Engineer: The site features an arginine on a helix, with small alanines beside it and acidic residues nearby. The target is a BolA family transcriptional regulator from Sphingomonas, and the binder is a nanobody.

Target sequence: MPMEGDEIAALIRAGIPDAEVEMTDLAGDKDHWSARVTSASFAGMPRVRQHQAVYAALGGRMGGVLHALQLTTAIPK

Starting nanobody: QVQLVESGGGLVQAGGSLRLSCAASGSISSIILMGWYRQAPGKERELVAAILTSGRILYYADSVKGRFTISRDNAKNTVYLQMNSLKPEDTAVYYCAADLRSEKGLYWGQGTQVTVSS

Predicted structure:
């Protein structure tokens, strides 16, 4: 069962409470997503750890409902 | 704007059970997710369980799987955390939180203390 973009964003924010999340449905199919996740908690982390934090928030759903996710992480200006 | 009121915390012996409640009021139609967090002394606040307003359960922490159950009563706008087989390491202040579509950041309750004695 596919997830809505705002539900995916809410799950990411549940795991990273200060995050701002922008979701884009790349194909209009609720199956291929782009996420931009901005959090102050990423400061001082290598990019791989920033991505791991987002994947951890998604609770292993990367292989299931969210099998196609393009991820960008950023730190607030 | 929502208000979240937690209840059900207390002192319990290891192996016991507690049921936490979190009642939401105010602009509740904007809520998309509610969750339970906990914070033990000297530790960071951690997500314990999360549920969508649709009733879909999105998350359990590994440390509580099989022991804790999150549920929602849509008619009362209330989320519950049934905590069974409690252990001393479950001792923490438990917070309810709500994520709203129209507002940045989470809304937090004031917390309820859960103390599990051996």
């Amino acid at each position: 069962m596919p997830m809505e973009g705002d539900e995916i964003a809410a799950l990411i924010r549940a795991g990273i409470p200060d995050a701002e999340v922008e979701m884009t449905d790349l194909a209009g199919d609720k199956d291929h997503w782009s996420a931009r996740v901005t959090s102050a908690s990423f400061a001082g982390m290598p990019r791989v750890r920033q991505h791991q934090a987002v994947y951890a928030a998604l609770g292993g759903r990367m292989g299931g409902v969210l099998h196609a996710l393009q991820l960008t992480t950023a730190i607030p200006k | 704007q929502v208000q979240l009121v937690e209840s059900g915390g207390g002192l319990v012996q290891a192996g016991g059970s507690l049921r936490l409640s979190c009642a939401a009021s105010g602009s509740i139609s904007s809520i998309i997710l509610m969750g339970w967090y906990r914070q033990a002394p000297g530790k960071e606040r951690e997500l314990v369980a999360a549920i969508l307003t649709s009733g879909r359960i999105l998350y359990y922490a590994d440390s509580v799987k099989g022991r804790f159950t999150i549920s929602r009563d849509n008619a009362k706008n209330t989320v519950y955390l049934q905590m069974n087989s409690l252990k001393p390491e479950d001792t923490a202040v438990y917070y309810c939180a709500a994520d709203l579509r129209s507002e940045k950041g989470l809304y937090w309750g004031q917390g309820t203390q859960v103390t599990v004695s051996s």

Analyst: That is the target's Arg13, numbering sequentially along each chain rather than by an antibody scheme. Every binding label here comes from computation, as does every structure, and none from measurement. Each trial is compared with the reference, the best design so far.

Engineer: Is predicted binding diminished when the binder's Asp99, in CDR3, goes to Ser?

Analyst: No, it is essentially undiminished, and the reference stays. Asp99 lies against the target's Ala10 and forms a salt bridge with Arg13. Serine hydrogen-bonds to that arginine instead, as does the binder's Leu100 backbone, so the charge seems dispensable.

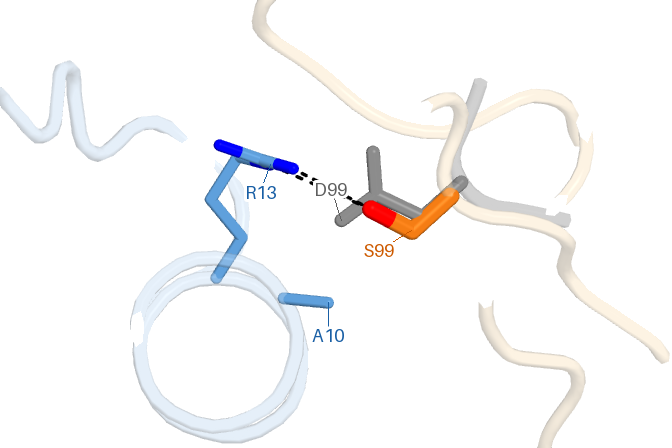
Asp99 to Ser by the target's Ala10 and Arg13, with the old side chain gray, the new one orange and target residues blue. Only one of the repeated predictions is pictured each time, with dashes for its possible hydrogen bonds; the text follows the consensus of the predictions, so the two can differ.

Engineer: How would you label Leu33 to Ile, in CDR1: beneficial, detrimental or neutral?

Analyst: Strongly detrimental, by prediction. Leucine rests on the target's Ala10 and Ala14, while the variant cannot be placed reliably. Isoleucine branches closer to the backbone, which may fit poorly against this helix.

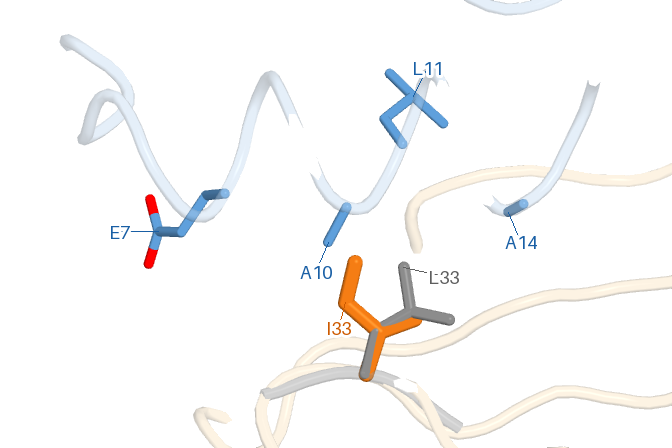
Leu33 to Ile, laid onto the earlier pose, by the target's Glu7, Ala10, Leu11 and Ala14.

Engineer: Would Tyr59 to Gln, in CDR2, hurt the modelled grip?

Analyst: No, it would improve it, and this becomes the reference. Tyrosine has no lasting contact, whereas glutamine's flexible amide hydrogen-bonds to the backbone of the target's Ala57. The loop also rearranges: the binder's Arg56 pairs with the target's Glu7, and its Ile57 gives up a bond to Arg61 while taking over Met3 and Leu11 from its neighbor Leu58.

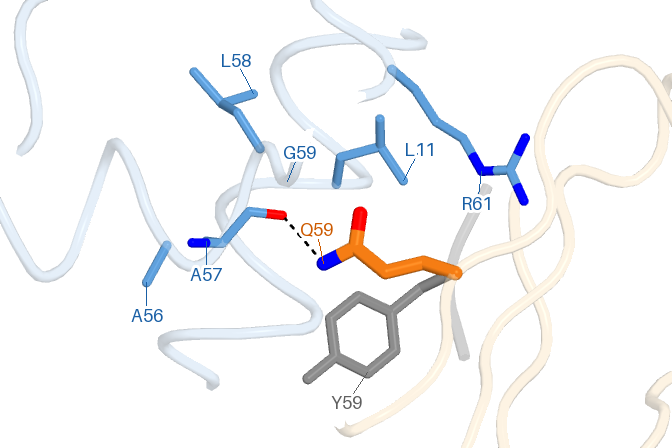
Tyr59 to Gln by the target's Ala57, Gly59 and Arg61.

Engineer: What is the verdict on Ser54 to Arg, also in CDR2: tighter, looser or the same?

Analyst: About the same in the prediction, so it is not kept. A hydrogen bond to the target's Glu7 becomes salt bridges with Glu4 and Glu7. Competition from water may limit what those charge pairs add.

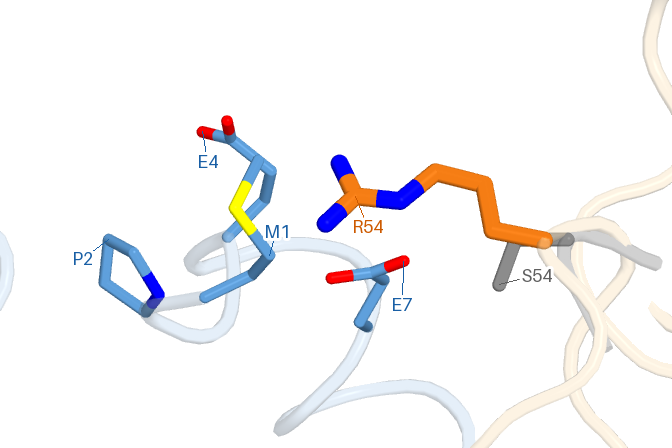
Ser54 to Arg by the target's Glu4 and Glu7.

Engineer: With Gln59 in place, is weaker binding predicted for Leu33 to Ile?

Analyst: Yes, far weaker binding is predicted. Leucine now touches the target's Leu11 as well as Ala10 and Ala14, and the isoleucine variant again has no trustworthy pose. Shape seems to matter beyond hydrophobicity.

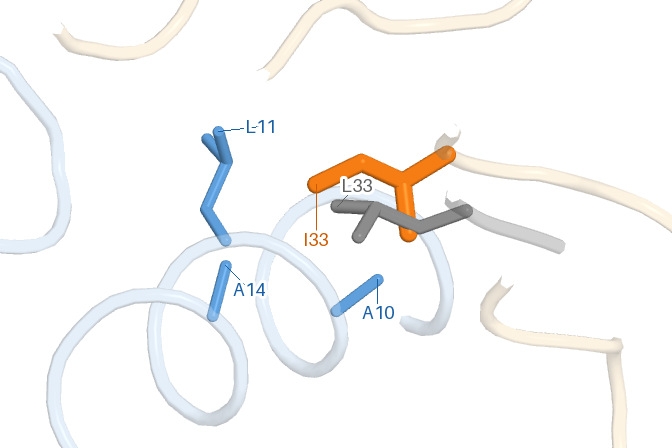
Leu33 to Ile by the target's Ala10, Leu11 and Ala14.

Engineer: Is predicted binding diminished by Leu58 to Val in CDR2, with Asp99 to Gly and Leu106 to Val in CDR3?

Analyst: Yes, diminished. Val58 keeps the backbone bond to the target's Arg61, but Gly99 loses the salt bridge to Arg13, and Val106 leaves Pro17 and only grazes Arg13. The binder's Leu100 gains a backbone bond to Arg13, yet the smaller side chains probably cover too little surface. No single substitution can be blamed.

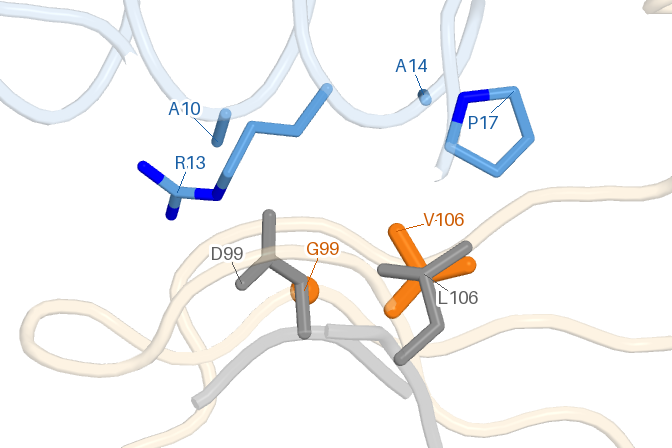
Leu106 to Val and Asp99 to Gly by the target's Ala10, Arg13, Ala14 and Pro17.

Engineer: Which label fits Asp99 to Ile?

Analyst: Beneficial, as computed, and it is carried forward. The salt bridge goes, but isoleucine lies across the target's Ala10, Arg13 and Ala14. The backbones of the binder's Leu100, Glu103 and Gly105 all gain hydrogen bonds to Arg13. A nonpolar side chain apparently suits the alanines while the loop satisfies the arginine.

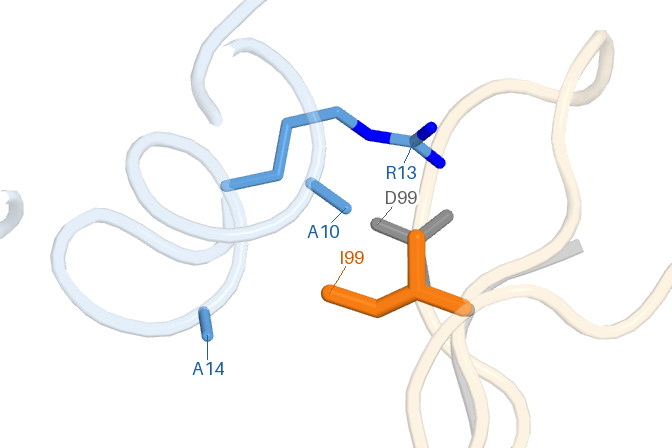
Asp99 to Ile by the target's Ala10, Arg13 and Ala14.

Engineer: Would Ser54 to Arg, together with Leu100 to Val and Arg101 to Ser in CDR3, hurt the grip?

Analyst: No, it is predicted to improve, giving a new reference. Ser54 only brushes the target's Glu7 by now; Arg54 takes over the salt bridge to Asp6 that Arg101 gives up. Val100 keeps the backbone bond to Arg13. The binder's Arg56 loses Glu7 and its Ile57 loses Leu11, so the contacts do not readily explain the gain, and the credit belongs to the set.

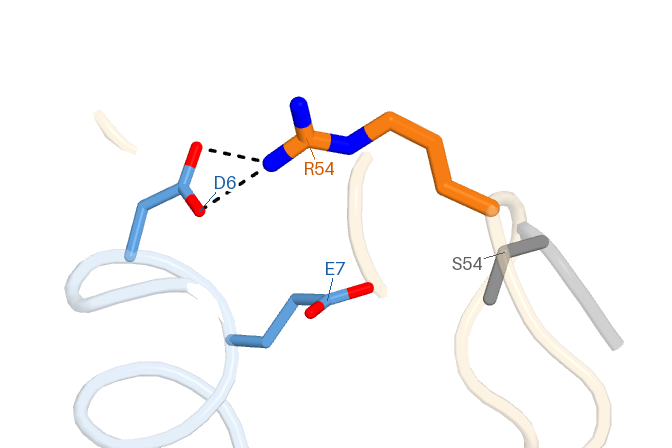
Ser54 to Arg by the target's Asp6 and Glu7.

Engineer: What is your verdict on Gln59 to Tyr, Ile99 to Asp and, in CDR3, Lys104 to Gly?

Analyst: Much looser, in the model. Tyr59 loses glutamine's bonds to the target's Ala57 and, in this reference, Arg61. Asp99 regains its salt bridge, but three backbone bonds to Arg13 disappear, and Gly104 cannot pair with the target's Glu20 as lysine does. The cost cannot be divided among them.

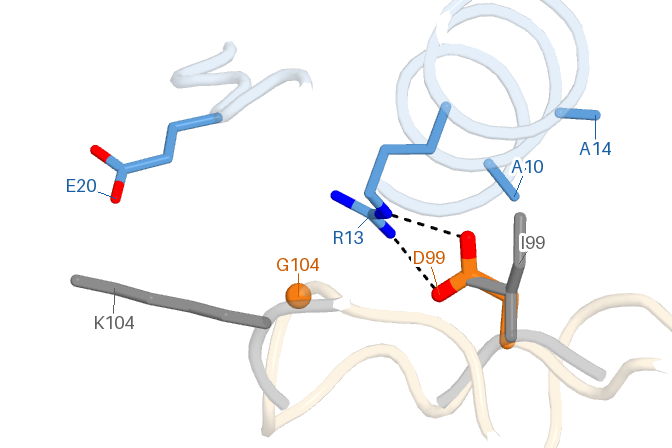
Ile99 to Asp and Lys104 to Gly by the target's Ala10, Arg13, Ala14 and Glu20.

Engineer: Is Ile99 to Lys expected to bind less well than the reference?

Analyst: Yes, much weaker binding is predicted, and no dependable pose emerges. Lysine would put a positive charge where isoleucine covers the target's Ala10, Arg13 and Ala14, so repulsion from the arginine is a plausible cause.

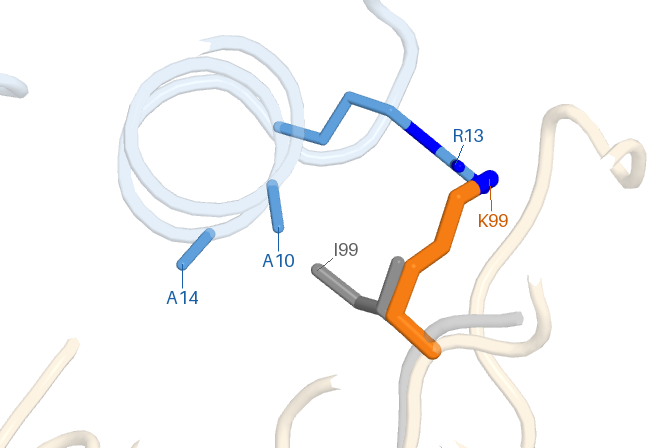
Ile99 to Lys, laid onto the earlier pose, by the target's Ala10, Arg13 and Ala14.

Engineer: Does Leu33 to Tyr diminish predicted binding?

Analyst: Yes, greatly. Of leucine's three target partners, tyrosine keeps only Ala14. The binder's Ile32, Leu47 and Arg54 lose contacts too, despite new polar ones from its Thr53 and Arg56. The ring probably cannot fit where leucine does.

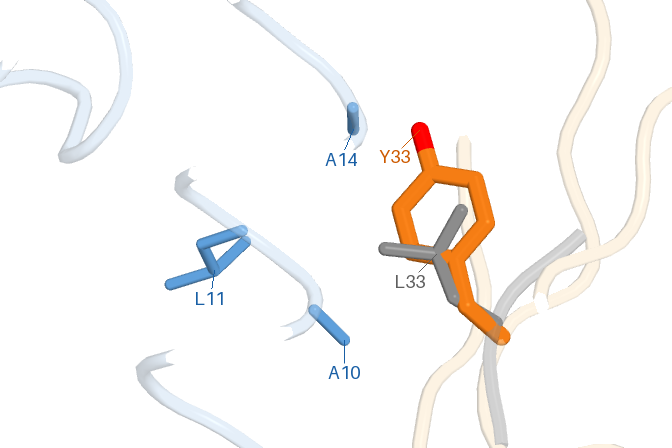
Leu33 to Tyr by the target's Ala10, Leu11 and Ala14.

Engineer: Is Ile32 to Gln, in CDR1, beneficial, detrimental or neutral?

Analyst: Detrimental, the prediction says. Isoleucine sits against the target's Asp6, Glu7 and Ala10; glutamine loses Glu7 and adds no hydrogen bond. Even beside acidic residues, a compact nonpolar group seems the better fit.

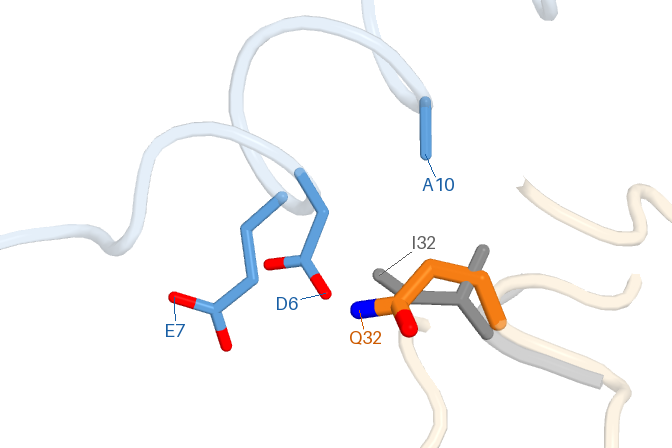
Ile32 to Gln by the target's Asp6, Glu7 and Ala10.

Engineer: Would Gln59 to Tyr alone hurt the grip?

Analyst: Yes, it is expected to weaken binding. Tyrosine leans on the target's Gly59 but loses the hydrogen bonds to Ala57 and Arg61. This isolates the substitution and supports the value of the amide there.

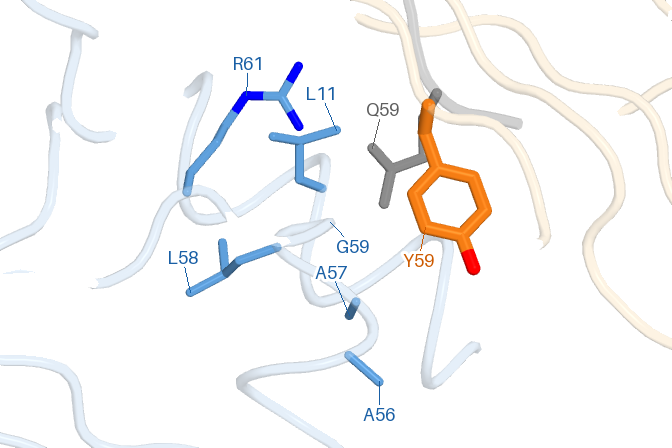
Gln59 to Tyr by the target's Ala57, Gly59 and Arg61.

Engineer: Tighter, looser or the same for Leu33 to Arg, with Arg54 to Asn and Ile57 to Trp in CDR2?

Analyst: Far looser by prediction, with no credible placement. The reference uses these positions to reach the target's Ala10, Leu11 and Ala14, its Asp6, and its Met3, respectively. A charge on the nonpolar patch is suspect, given how sensitive position 33 is, but the other substitutions may contribute.

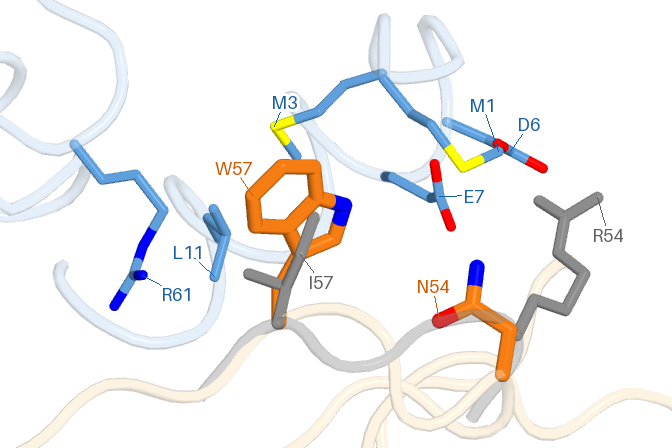
Ile57 to Trp and Arg54 to Asn, laid onto the earlier pose, by the target's Met3, Asp6, Glu7 and Leu11.

Engineer: Is weaker binding predicted for the binder's Leu58 to His?

Analyst: No, comparable binding is predicted, and the reference stands. Leucine's backbone bond to the target's Arg61 fades to a glancing contact with histidine, suggesting this position carries little of the load.

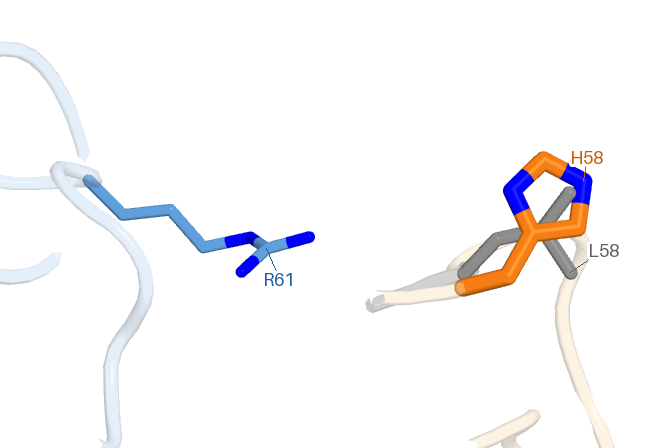
Leu58 to His by the target's Arg61.

Engineer: Is predicted binding diminished by Leu52 to Val, in CDR2?

Analyst: No, it holds about level, so leucine stays. Valine keeps the target's Glu7 but loses Leu11, which the binder's Ile57 picks up, perhaps compensating for the shorter side chain.

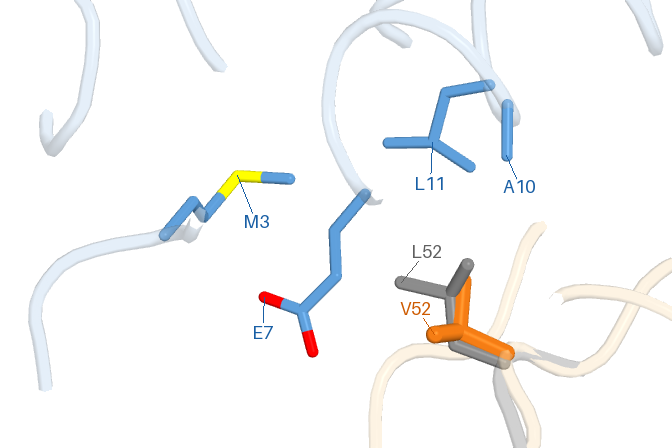
Leu52 to Val by the target's Glu7 and Leu11.

Engineer: What label goes to Leu33 to Ile, Ser101 to Ala and Leu106 to Pro together?

Analyst: Heavily detrimental, as modelled. The binder shifts: Ile33 keeps only the target's Ala10, and its neighbor Ile32 loses Asp6, Glu7 and Ala10. Pro106 touches the target's Pro17 and Asp18, while position 101 remains marginal. This fits the earlier Ile33 results, without isolating that substitution.

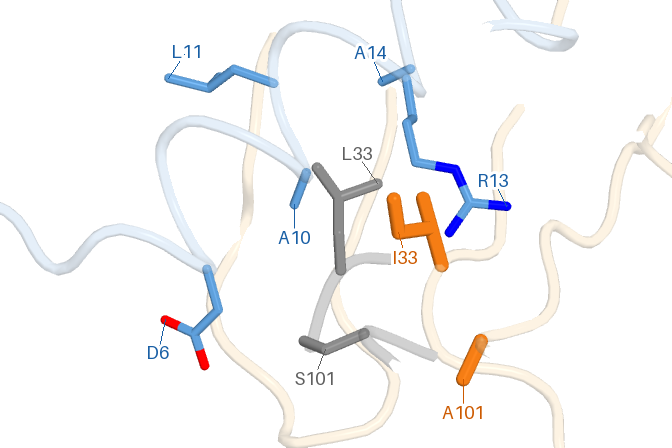
Leu33 to Ile and Ser101 to Ala by the target's Asp6, Ala10, Leu11, Arg13 and Ala14.

Engineer: Would Arg54 to Lys, Ser101 to Ala and Lys104 to Leu hurt the grip?

Analyst: Yes, predicted binding weakens sharply. Lys54 keeps the charge but not the salt bridge to the target's Asp6, and Ala101 hardly makes contact. Leu104 trades the Glu20 salt bridge for contact with the target's Ala9 and a backbone bond to Arg13, while the binder's Val100 and Glu103 lose theirs. The lost charge pairs and disturbed loop may all matter.

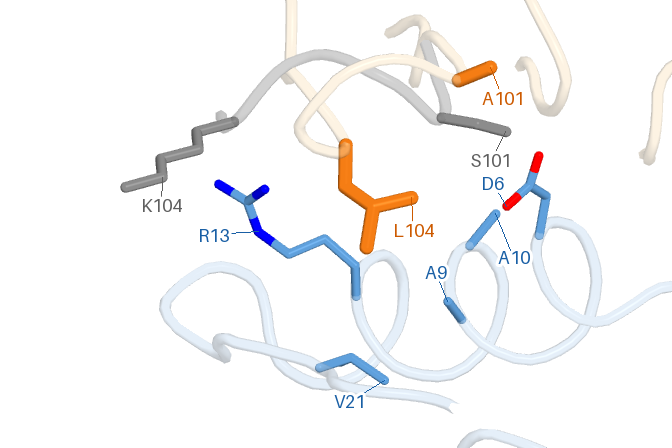
Lys104 to Leu and Ser101 to Ala, with the old binder laid onto the new pose, by the target's Asp6, Ala9, Ala10 and Arg13.

Engineer: Which design comes out best overall?

Analyst: The one carrying Ser54 to Arg, Tyr59 to Gln, Asp99 to Ile, Leu100 to Val and Arg101 to Ser. It is predicted to bind far better than the start, with a confidently modelled interface.

Final nanobody: QVQLVESGGGLVQAGGSLRLSCAASGSISSIILMGWYRQAPGKERELVAAILTRGRILQYADSVKGRFTISRDNAKNTVYLQMNSLKPEDTAVYYCAAIVSSEKGLYWGQGTQVTVSS

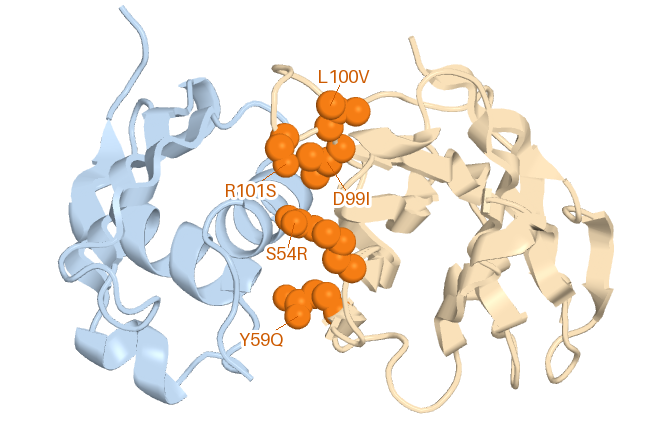
The final complex, with the target pale blue, the binder pale orange and side chains that differ from the start as orange spheres.

Engineer: So what does this target want from a binder?

Analyst: The predictions favor close-fitting aliphatic side chains on the helix bearing its Ala10, Leu11 and Ala14: leucine at binder position 33 and isoleucine at 32 and 99, with framework Tyr37 and Leu47 also meeting Ala14. They favor holding the target's Arg13 with CDR3 backbone bonds, and glutamine at binder position 59 for the target's Ala57 backbone and Arg61.

Around that core, the binder's Arg54 and Lys104 pair with the target's Asp6 and Glu20, though neither is shown to help on its own. Binder positions 52 and 58 tolerate valine and histidine, respectively. The predictions disfavor isoleucine or tyrosine at 33, glutamine at 32, lysine at 99 and tyrosine at 59, and give no reason to assume that another salt bridge means tighter predicted binding.